A phenylalanine is the most distinctive residue at this site on the bacteriocin immunity protein from Streptococcus. It sits on a helix among proline, serine, threonine and valine side chains, with a serine-rich loop to one side and a lysine farther along the helix. The binder is a helical minibinder of 91 residues.

Target sequence: MSGLNWFSGGNERQQQASLLIKDLVADLKQSGGKEPLQKVLLSFDEELKRGESSIPFILSRMTVAVSTVLKEHQITLSAKESDQLDDLYALLQIRYGY

Starting binder: SEEEERAEIRRVIEELRAELRRIEKRVRKALGDEGKDEITKRMLRIILRELRRLYEELVEESENGSDVEMLKEMIAFMRQLFRYLRRLAGI

The predicted pose of the binder on its target:
């Protein structure tokens, strides 16, 4: 669901990102053996909620941290999990452009 | 003073630009090295892309008068990425 609350202002992107993270973490728990990635994603969800850093800065740190964890722990994502991660990146990147 | 901190941040941004130009050349050489494994090359591409994006964001945030402590955090992270990139590239 994608409604703008034009009276409340700018938290919709953060809320959508938080929902995507929660859904992805749930799927990662189901597949098992992906706890380091779960921890990284939840840490960034906390940062998004706090709003203390810009979304572009959070995205850069998340991209590097996720890529590093996947490499170091040799984690292979399912097709669904990979699509969910792509959706999260797309959500955060679209807002950078405009 | 905040004014002195912002002047120092602008000087650091200029140094980061020069460093980014130098490391792009070194990473391109490493990407062309047939002896370097493909997983490492993929990480080199990811980290270099994020460094370029962060540099552009840092410049924009500094020009917009964004919080000095956030600017310092961005700079610190970029320095971590420079170190990581050098390590992966073997330099």
């Amino acid at each position: 669901m994608s409604g703008l609350n034009w009276f409340s202002g700018g938290n919709e992107r953060q809320q959508q990102a938080s929902l995507l993270i929660k859904d992805l973490v749930a799927d990662l728990k189901q597949s098992g053996g992906k706890e380091p990635l779960q921890k990284v994603l939840l840490s960034f969800d906390e940062e998004l909620k706090r709003g203390e850093s810009s979304i572009p800065f959070i995205l850069s740190r998340m991209t590097v941290a996720v890529s590093t964890v996947l490499k170091e722990h040799q984690i292979t994502l399912s097709a669904k999990e990979s699509d969910q991660l792509d959706d999260l990146y797309a959500l955060l990147q679209i807002r950078y452009g405009y | 003073s905040e004014e002195e901190e912002r002047a120092e941040i602008r000087r650091v941004i200029e140094e980061l630009r020069a460093e980014l130009r130098r490391i792009e050349k070194r990473v391109r050489k490493a990407l062309g090295d047939e002896g370097k494994d493909e997983i490492t090359k993929r990480m080199l591409r990811i980290i270099l892309r994020e460094l370029r994006r962060l540099y552009e964001e840092l410049v924009e945030e500094s020009e917009n008068g964004s919080d000095v402590e956030m600017l310092k955090e961005m700079i610190a992270f970029m320095r971590q990425l420079f170190r990581y990139l050098r390590r992966l590239a073997g330099i």

All structures and binding effects described here come from computation, and none has been measured.

The binder meets the target with its second and third helices. Its Leu54, Glu73, Met74 and Phe77 surround that phenylalanine, target Phe57, while its Glu57 lies against target Pro56. Binder Glu50 hydrogen bonds to target Ser60, and binder Phe77 and Leu81 cover target Val64. Farther along, binder Ile39, Met43, Ile46 and Tyr84 meet the stretch from target Ser67 to Lys71. Every change is in the binder, and each mutant is made from and compared with the template, the best design so far.

The first mutant combines Arg49Gln, Arg53His and Phe77Trp, and it ranks far lower. The model cannot place it reliably on the target. In the template, the two arginines only graze the surface, whereas Phe77 lies across target Phe57, Ser60, Arg61 and Val64. A larger ring could crowd that central position, but the effects of the three changes cannot be separated.

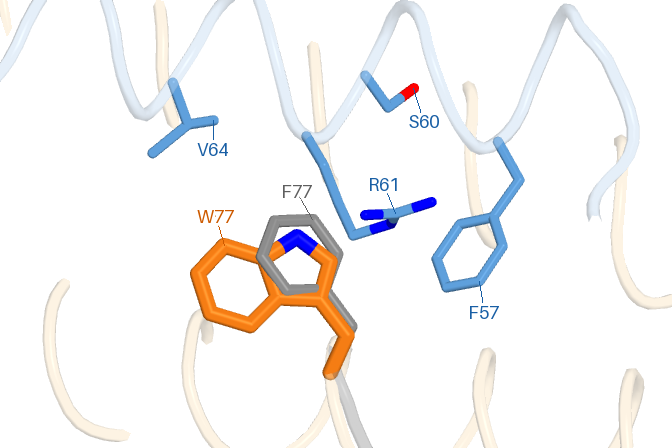
Phe77Trp, overlaid on the template's pose near target Phe57, Ser60, Arg61 and Val64, with the old side chain gray, the new one orange and target residues blue. Here and below, any dashes link polar atoms that lie close in one sampled model; the discussion ignores those that don't recur across predictions.

Arg53Trp on its own is predicted to be very harmful, leaving no dependable bound arrangement. Arg53 only brushes target Leu59 and Ser60, so its contacts do not explain a loss this large. A rigid indole may not fit where a flexible, charged chain can bend toward solvent.

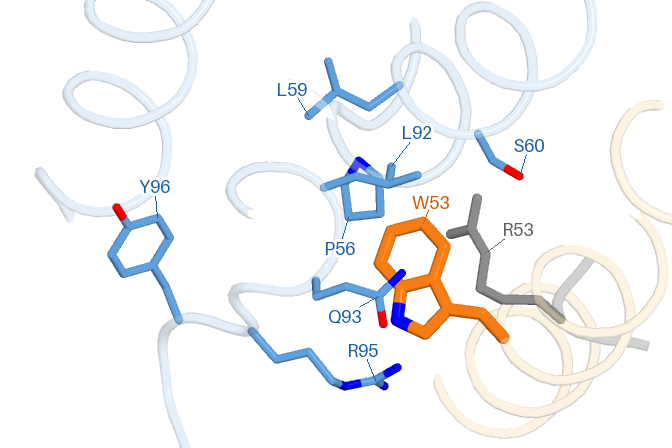
Arg53Trp near target Pro56, Leu59, Ser60 and Gln93.

With Ile46Ser, Glu73Tyr and Met74Trp, the design is much less likely to bind, by the model, and its placement becomes uncertain. Serine removes most of the side chain that rests on target Ser67, while two large aromatics replace flexible neighbours of target Phe57. Lost packing and crowding are both plausible causes.

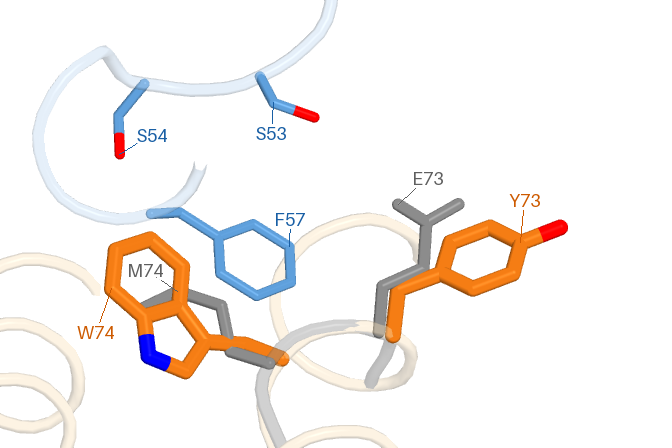
Met74Trp and Glu73Tyr, overlaid on the template's pose near target Ser53, Ser54 and Phe57.

Glu57Met makes the modelled interaction stronger. The glutamate on helix 2 touches only target Pro56, but methionine reaches both Pro56 and Phe57, and binder Ile47 also settles against target Val64. A flexible nonpolar chain probably suits the proline and phenylalanine rings better than a carboxylate, which is costly to shield from water. This mutant becomes the template.

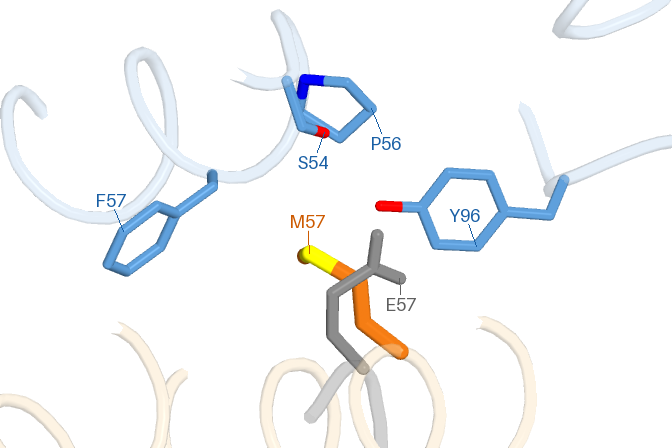
Glu57Met beside target Pro56 and Phe57.

Next come Met43Leu, Met70Glu and Glu73Arg, which together rank higher. Leu43 keeps the methionine's contacts with target Ser67 and Lys71, and Arg73 lies against target Phe57 as the glutamate does. The visible difference is on helix 3, where Met70 hardly reaches target Ser54. Glu70 hydrogen bonds to target Ser53 and the backbone of Ser54, and also touches Phe57, while the contact from binder Ile47 to target Val64 fades. A carboxylate is a natural partner for a serine loop, though this mutant cannot show which change matters. All three are carried forward.

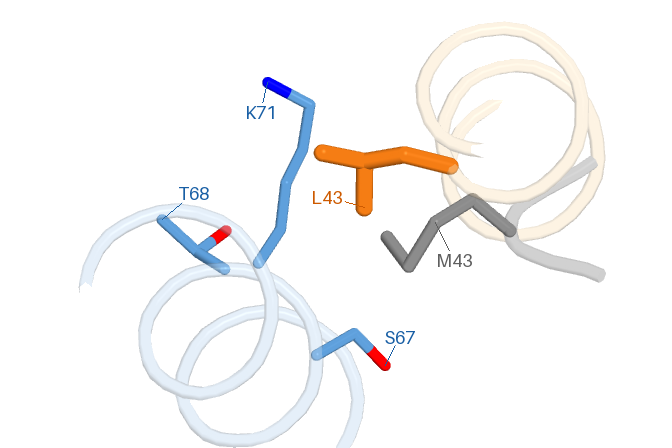
Met43Leu beside target Ser67, Thr68 and Lys71.

For Leu54Phe, the modelled interaction gets much weaker, and no convincing complex forms. Leu54 fits against target Phe57 and Ser60 in the middle of the interface. Since the replacement is also hydrophobic, size and shape are the likely problem, with too little room for another ring.

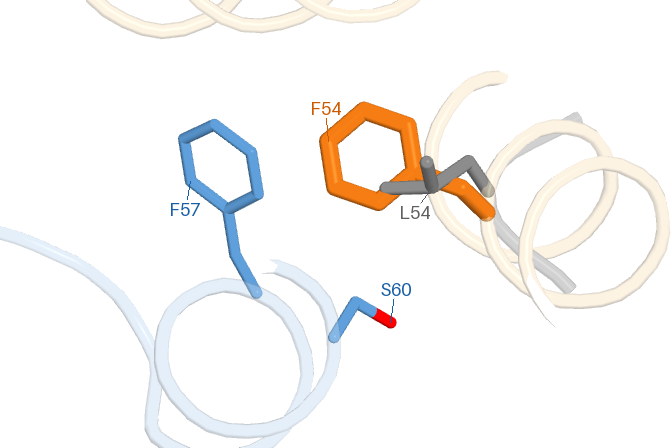
Leu54Phe, overlaid on the template's pose beside target Phe57 and Ser60.

The combination of Arg49Lys, Arg73Glu and Phe77Leu ranks far lower, with no settled position on the target. Lysine keeps the charge at a position that only skims target Thr63. Glu73 is tolerated in earlier templates, although it now sits a turn from binder Glu70 and might repel it. Leucine offers less surface than Phe77 to target Phe57, Arg61 and Val64, which makes it another suspect.

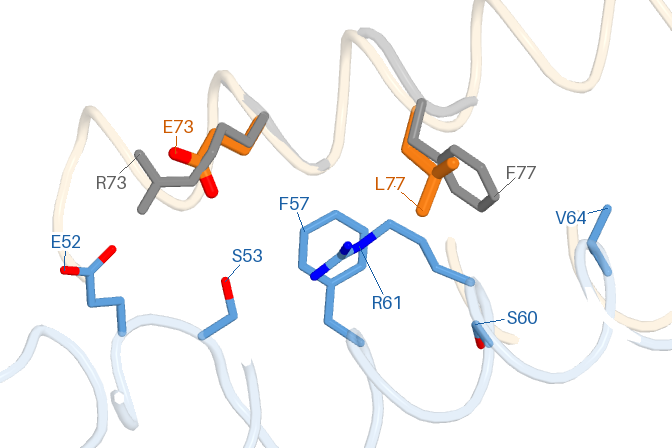
Phe77Leu and Arg73Glu, overlaid on the template's pose near target Ser53, Phe57, Arg61 and Val64.

Leu43Asp is predicted to be very harmful, and the model no longer finds a trustworthy docking. Leu43 rests against target Ser67 and Lys71. An acid might seem a good partner for lysine, but methionine and leucine both work here, suggesting that the position needs nonpolar bulk. Aspartate is short, hard to bury and poor at supporting a helix.

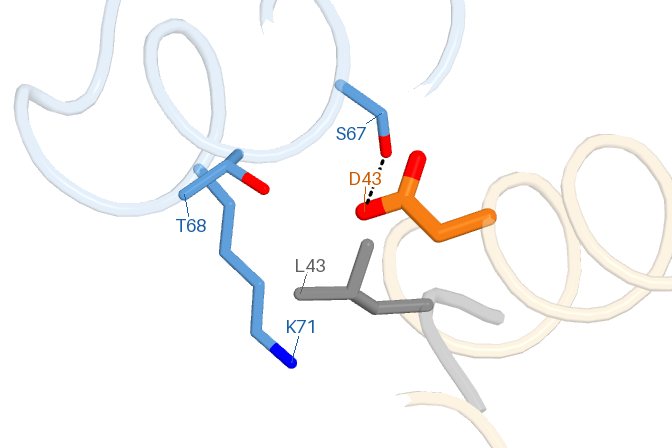
Leu43Asp near target Ser67, Thr68 and Lys71.

A mutant carrying Met57Phe, Arg73Gln and Phe77Ile is far less likely to bind, by the model, and cannot be positioned with confidence. All three original residues touch target Phe57. A rigid ring replaces the adaptable methionine, a shorter chain replaces the arginine, and a branched aliphatic group replaces the flat Phe77. Any of these could spoil the fit around the target's ring.

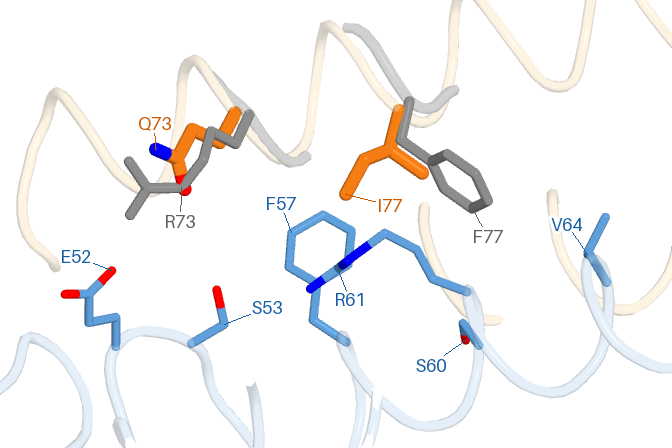
Phe77Ile and Arg73Gln, overlaid on the template's pose near target Phe57, Arg61 and Val64.

Leu43Met, Leu54His and Met74Val together make the modelled interaction much weaker, with no reliable complex to inspect. Met43 already serves in the starting design, so suspicion falls on the other two changes. Histidine puts a polar ring against target Phe57 and Ser60, and valine may be too short to reach Phe57 from position 74.

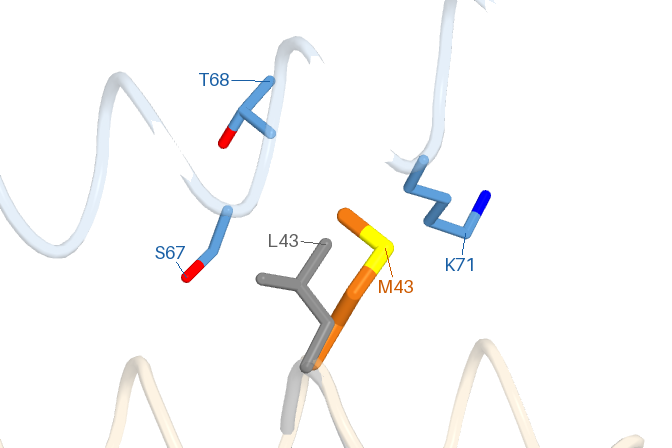
Leu43Met, overlaid on the template's pose near target Ser67, Thr68 and Lys71.

Glu70Asn is predicted to be harmless, ranking about level with the template. Asparagine gives up the hydrogen bonds to target Ser53 and Ser54 and the contact with Phe57, and only just reaches target Glu52. Those bonds therefore seem to add little, perhaps because water can satisfy an exposed loop equally well. The template keeps Glu70.

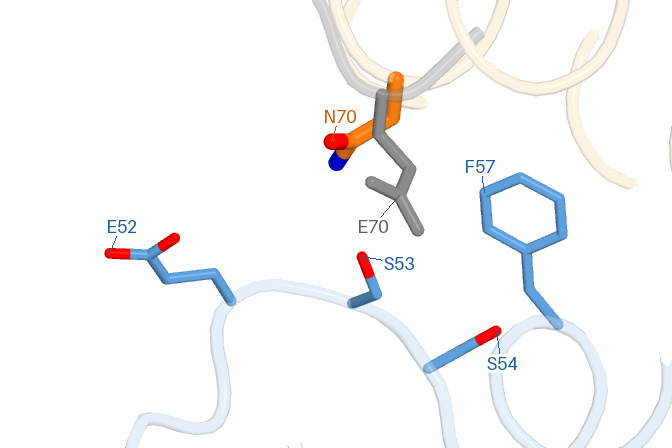
Glu70Asn near target Glu52, Ser53, Ser54 and Phe57.

With Glu24Arg, Ile46Val and Leu54Val, the design is more likely to bind, by the model. Position 24 on helix 1 has no lasting contact with the target before or after. Val46 only grazes target Thr63 and Ser67, where isoleucine rests firmly on Ser67. Val54 keeps target Phe57 but lets go of Ser60, which binder Phe77 now touches again. Smaller side chains may let the helices seat better, although no single change can be credited. This becomes the template.

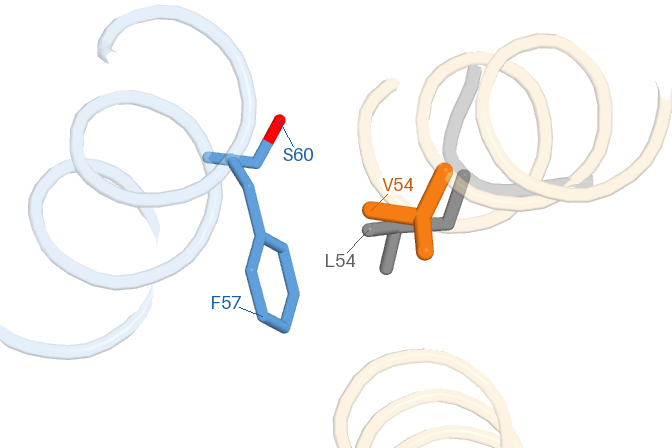
Leu54Val beside target Phe57 and Ser60.

The mutant with Val54Leu, Glu70Asp and Phe77Leu ranks far lower. The binder shifts on the target. Leu54 only brushes target Ser60, Asp70 makes no stable contact, and Leu77 holds Ser60 but loses Phe57, Arg61 and Val64. Binder Leu43 also leaves target Lys71, and binder Glu50 loses its packing against target Ser60 and Val64. Earlier templates tolerate Leu54, and the bonds from position 70 appear dispensable, so the missing ring at 77 is the leading suspect.

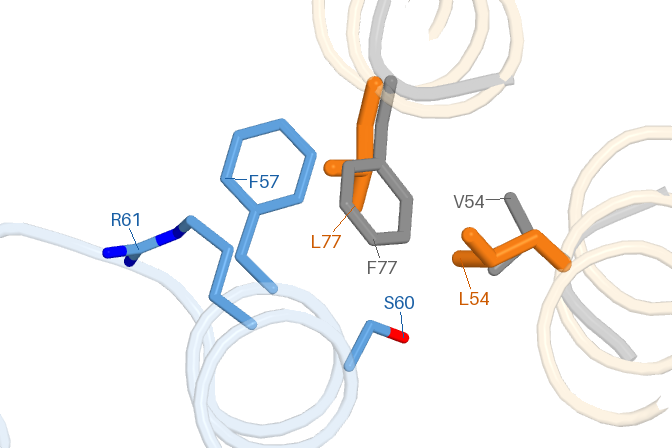
Phe77Leu and Val54Leu near target Phe57, Ser60 and Arg61, with the previous binder overlaid on the new pose.

Phe77Leu alone makes the modelled interaction much weaker. Leucine still touches target Phe57 and Arg61 but no longer spans to Ser60 and Val64. Binder Val54 loses target Phe57 and binder Glu70 loses target Ser53, and new contacts from binder Val46 to target Thr63 and binder Tyr84 to target Val64 do not compensate. The broad ring apparently fills the centre and keeps its neighbours in register. This change could by itself account for the earlier losses in mutants containing Leu77.

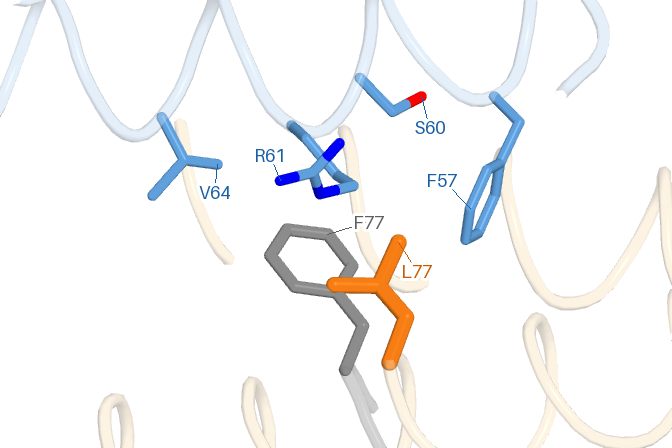
Phe77Leu among target Phe57, Ser60, Arg61 and Val64.

Ile39Ala leaves the ranking essentially unchanged. Alanine still touches target Lys71, so the extra carbons of isoleucine seem to contribute little at this edge of the interface. Ile39 stays in the template.

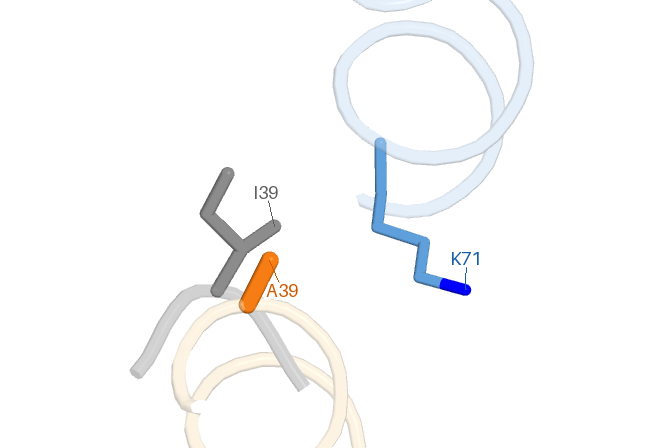
Ile39Ala beside target Lys71.

Taken together, Thr40Ala, Ile47Leu and Phe77Leu are predicted to be very harmful, and the bound position is left unresolved. Thr40 and Ile47 have only glancing contacts, with target Lys71 and Val64 respectively. Losing the Phe77 ring is probably enough to explain the result, so little can be learned about the other two changes.

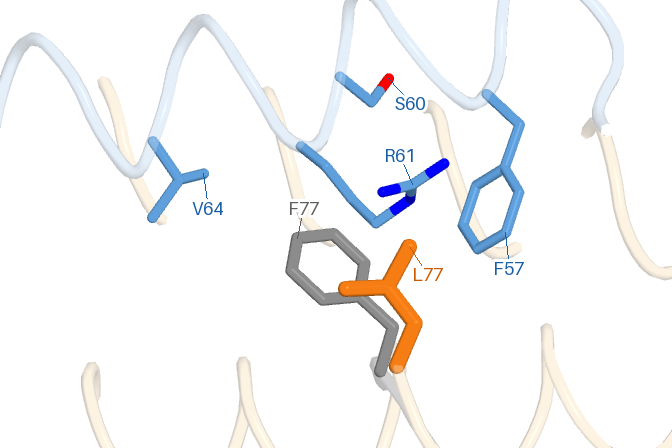
Phe77Leu, overlaid on the template's pose near target Phe57, Ser60, Arg61 and Val64.

Glu50Asp, Arg53Gln and Met74Leu give a design much less likely to bind, by the model, with no credible placement. Glu50 hydrogen bonds to target Ser60 and lies along Thr63 and Val64, and aspartate may be too short to do both. Glutamine removes a charge near target Ser60 and Gln93, and leucine puts a branched chain beside target Phe57. Each change looks modest, and their contributions remain unresolved.

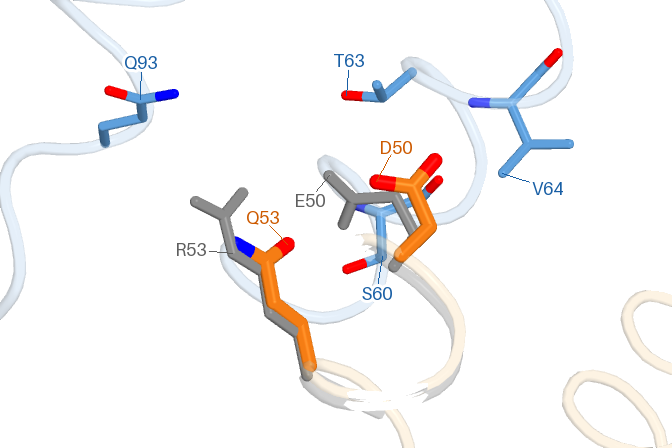
Glu50Asp and Arg53Gln, overlaid on the template's pose near target Ser60, Thr63, Val64 and Gln93.

Arg52Val is predicted to be harmless, with no clear gain. Although it lies on helix 2, neither side chain makes a persistent contact with the target, which probably explains the indifference. The template retains Arg52.

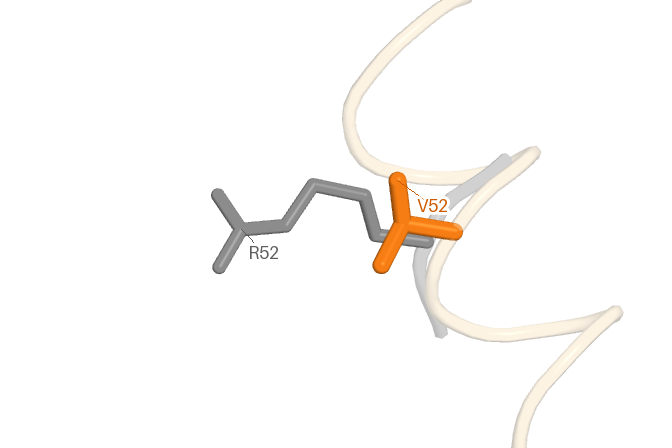
Arg52Val, with no target residue close enough to be drawn.

With Val54Ile, Glu60Ala and Phe77Trp, the design ranks lower. Ile54 touches target Ser60 as well as Phe57, and binder position 60 stays out of contact. Trp77 covers target Phe57, Arg61 and Val64 and hydrogen bonds to Ser60. Binder Thr40, Met57 and Tyr84 pick up target Lys71, Tyr98 and Val64 respectively, while binder Glu70 loses target Ser53 and Phe57. These contacts do not readily explain the drop. Tryptophan can be accommodated here, but enlarging two central side chains at once may strain the fit.

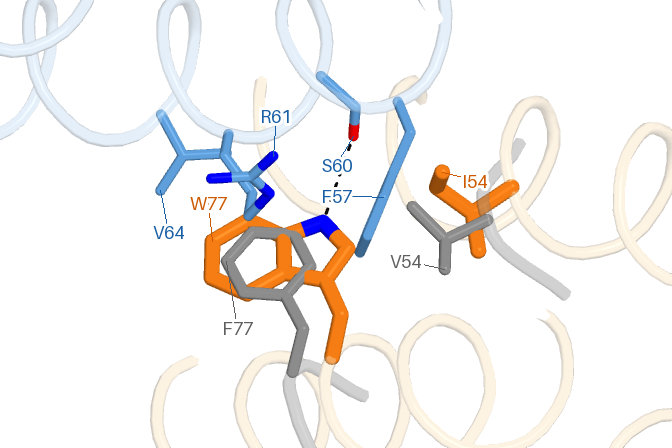
Phe77Trp and Val54Ile beside target Phe57, Ser60, Arg61 and Val64.

The best design overall is the template carrying Glu24Arg, Met43Leu, Ile46Val, Leu54Val, Glu57Met, Met70Glu and Glu73Arg. It ranks far higher than the starting binder, and its interface is predicted with confidence.

Final binder: SEEEERAEIRRVIEELRAELRRIRKRVRKALGDEGKDEITKRLLRVILRELRRVYEMLVEESENGSDVEELKRMIAFMRQLFRYLRRLAGI

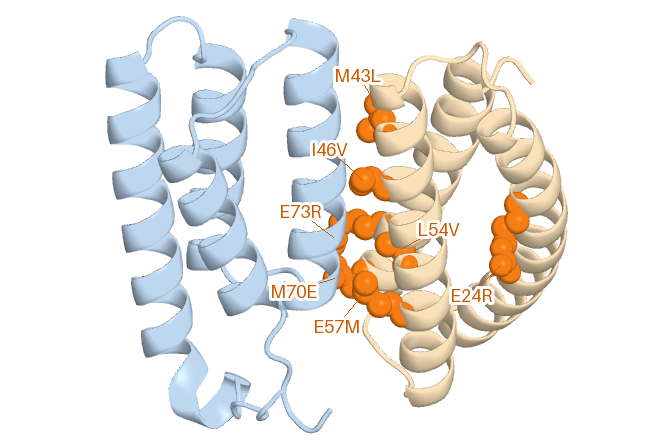
The final complex, with the target pale blue, the binder pale orange and side chains that differ from the start as orange spheres.

The predictions favor a binder that closely surrounds target Phe57 and continues along the helix past Ser60 and Val64. Phenylalanine at binder position 77 is the clearest requirement. Leucine there is very harmful in the model, and no mutant containing isoleucine or tryptophan matches its template. Position 54 suits a modest aliphatic residue, valine or leucine, rather than phenylalanine. Position 57 does better with methionine than glutamate against target Pro56 and Phe57.

Met74 and Arg73 complete the surround, Glu50 bonds to target Ser60, Leu81 covers target Val64, and Tyr84 bonds to target Thr68. Their individual value is less certain, since they are changed only in combinations or not at all. Toward target Ser67 and Lys71, the predictions favor leucine or methionine at binder position 43. There is more freedom at positions 39, 52 and 70, where alanine, valine and asparagine are respectively tolerated.

The main things to avoid, by the model, are losing the ring at 77, adding a bulky aromatic at 53 or 54, and placing aspartate at 43. A close nonpolar fit at the centre appears to matter more than extra hydrogen bonds at the edge.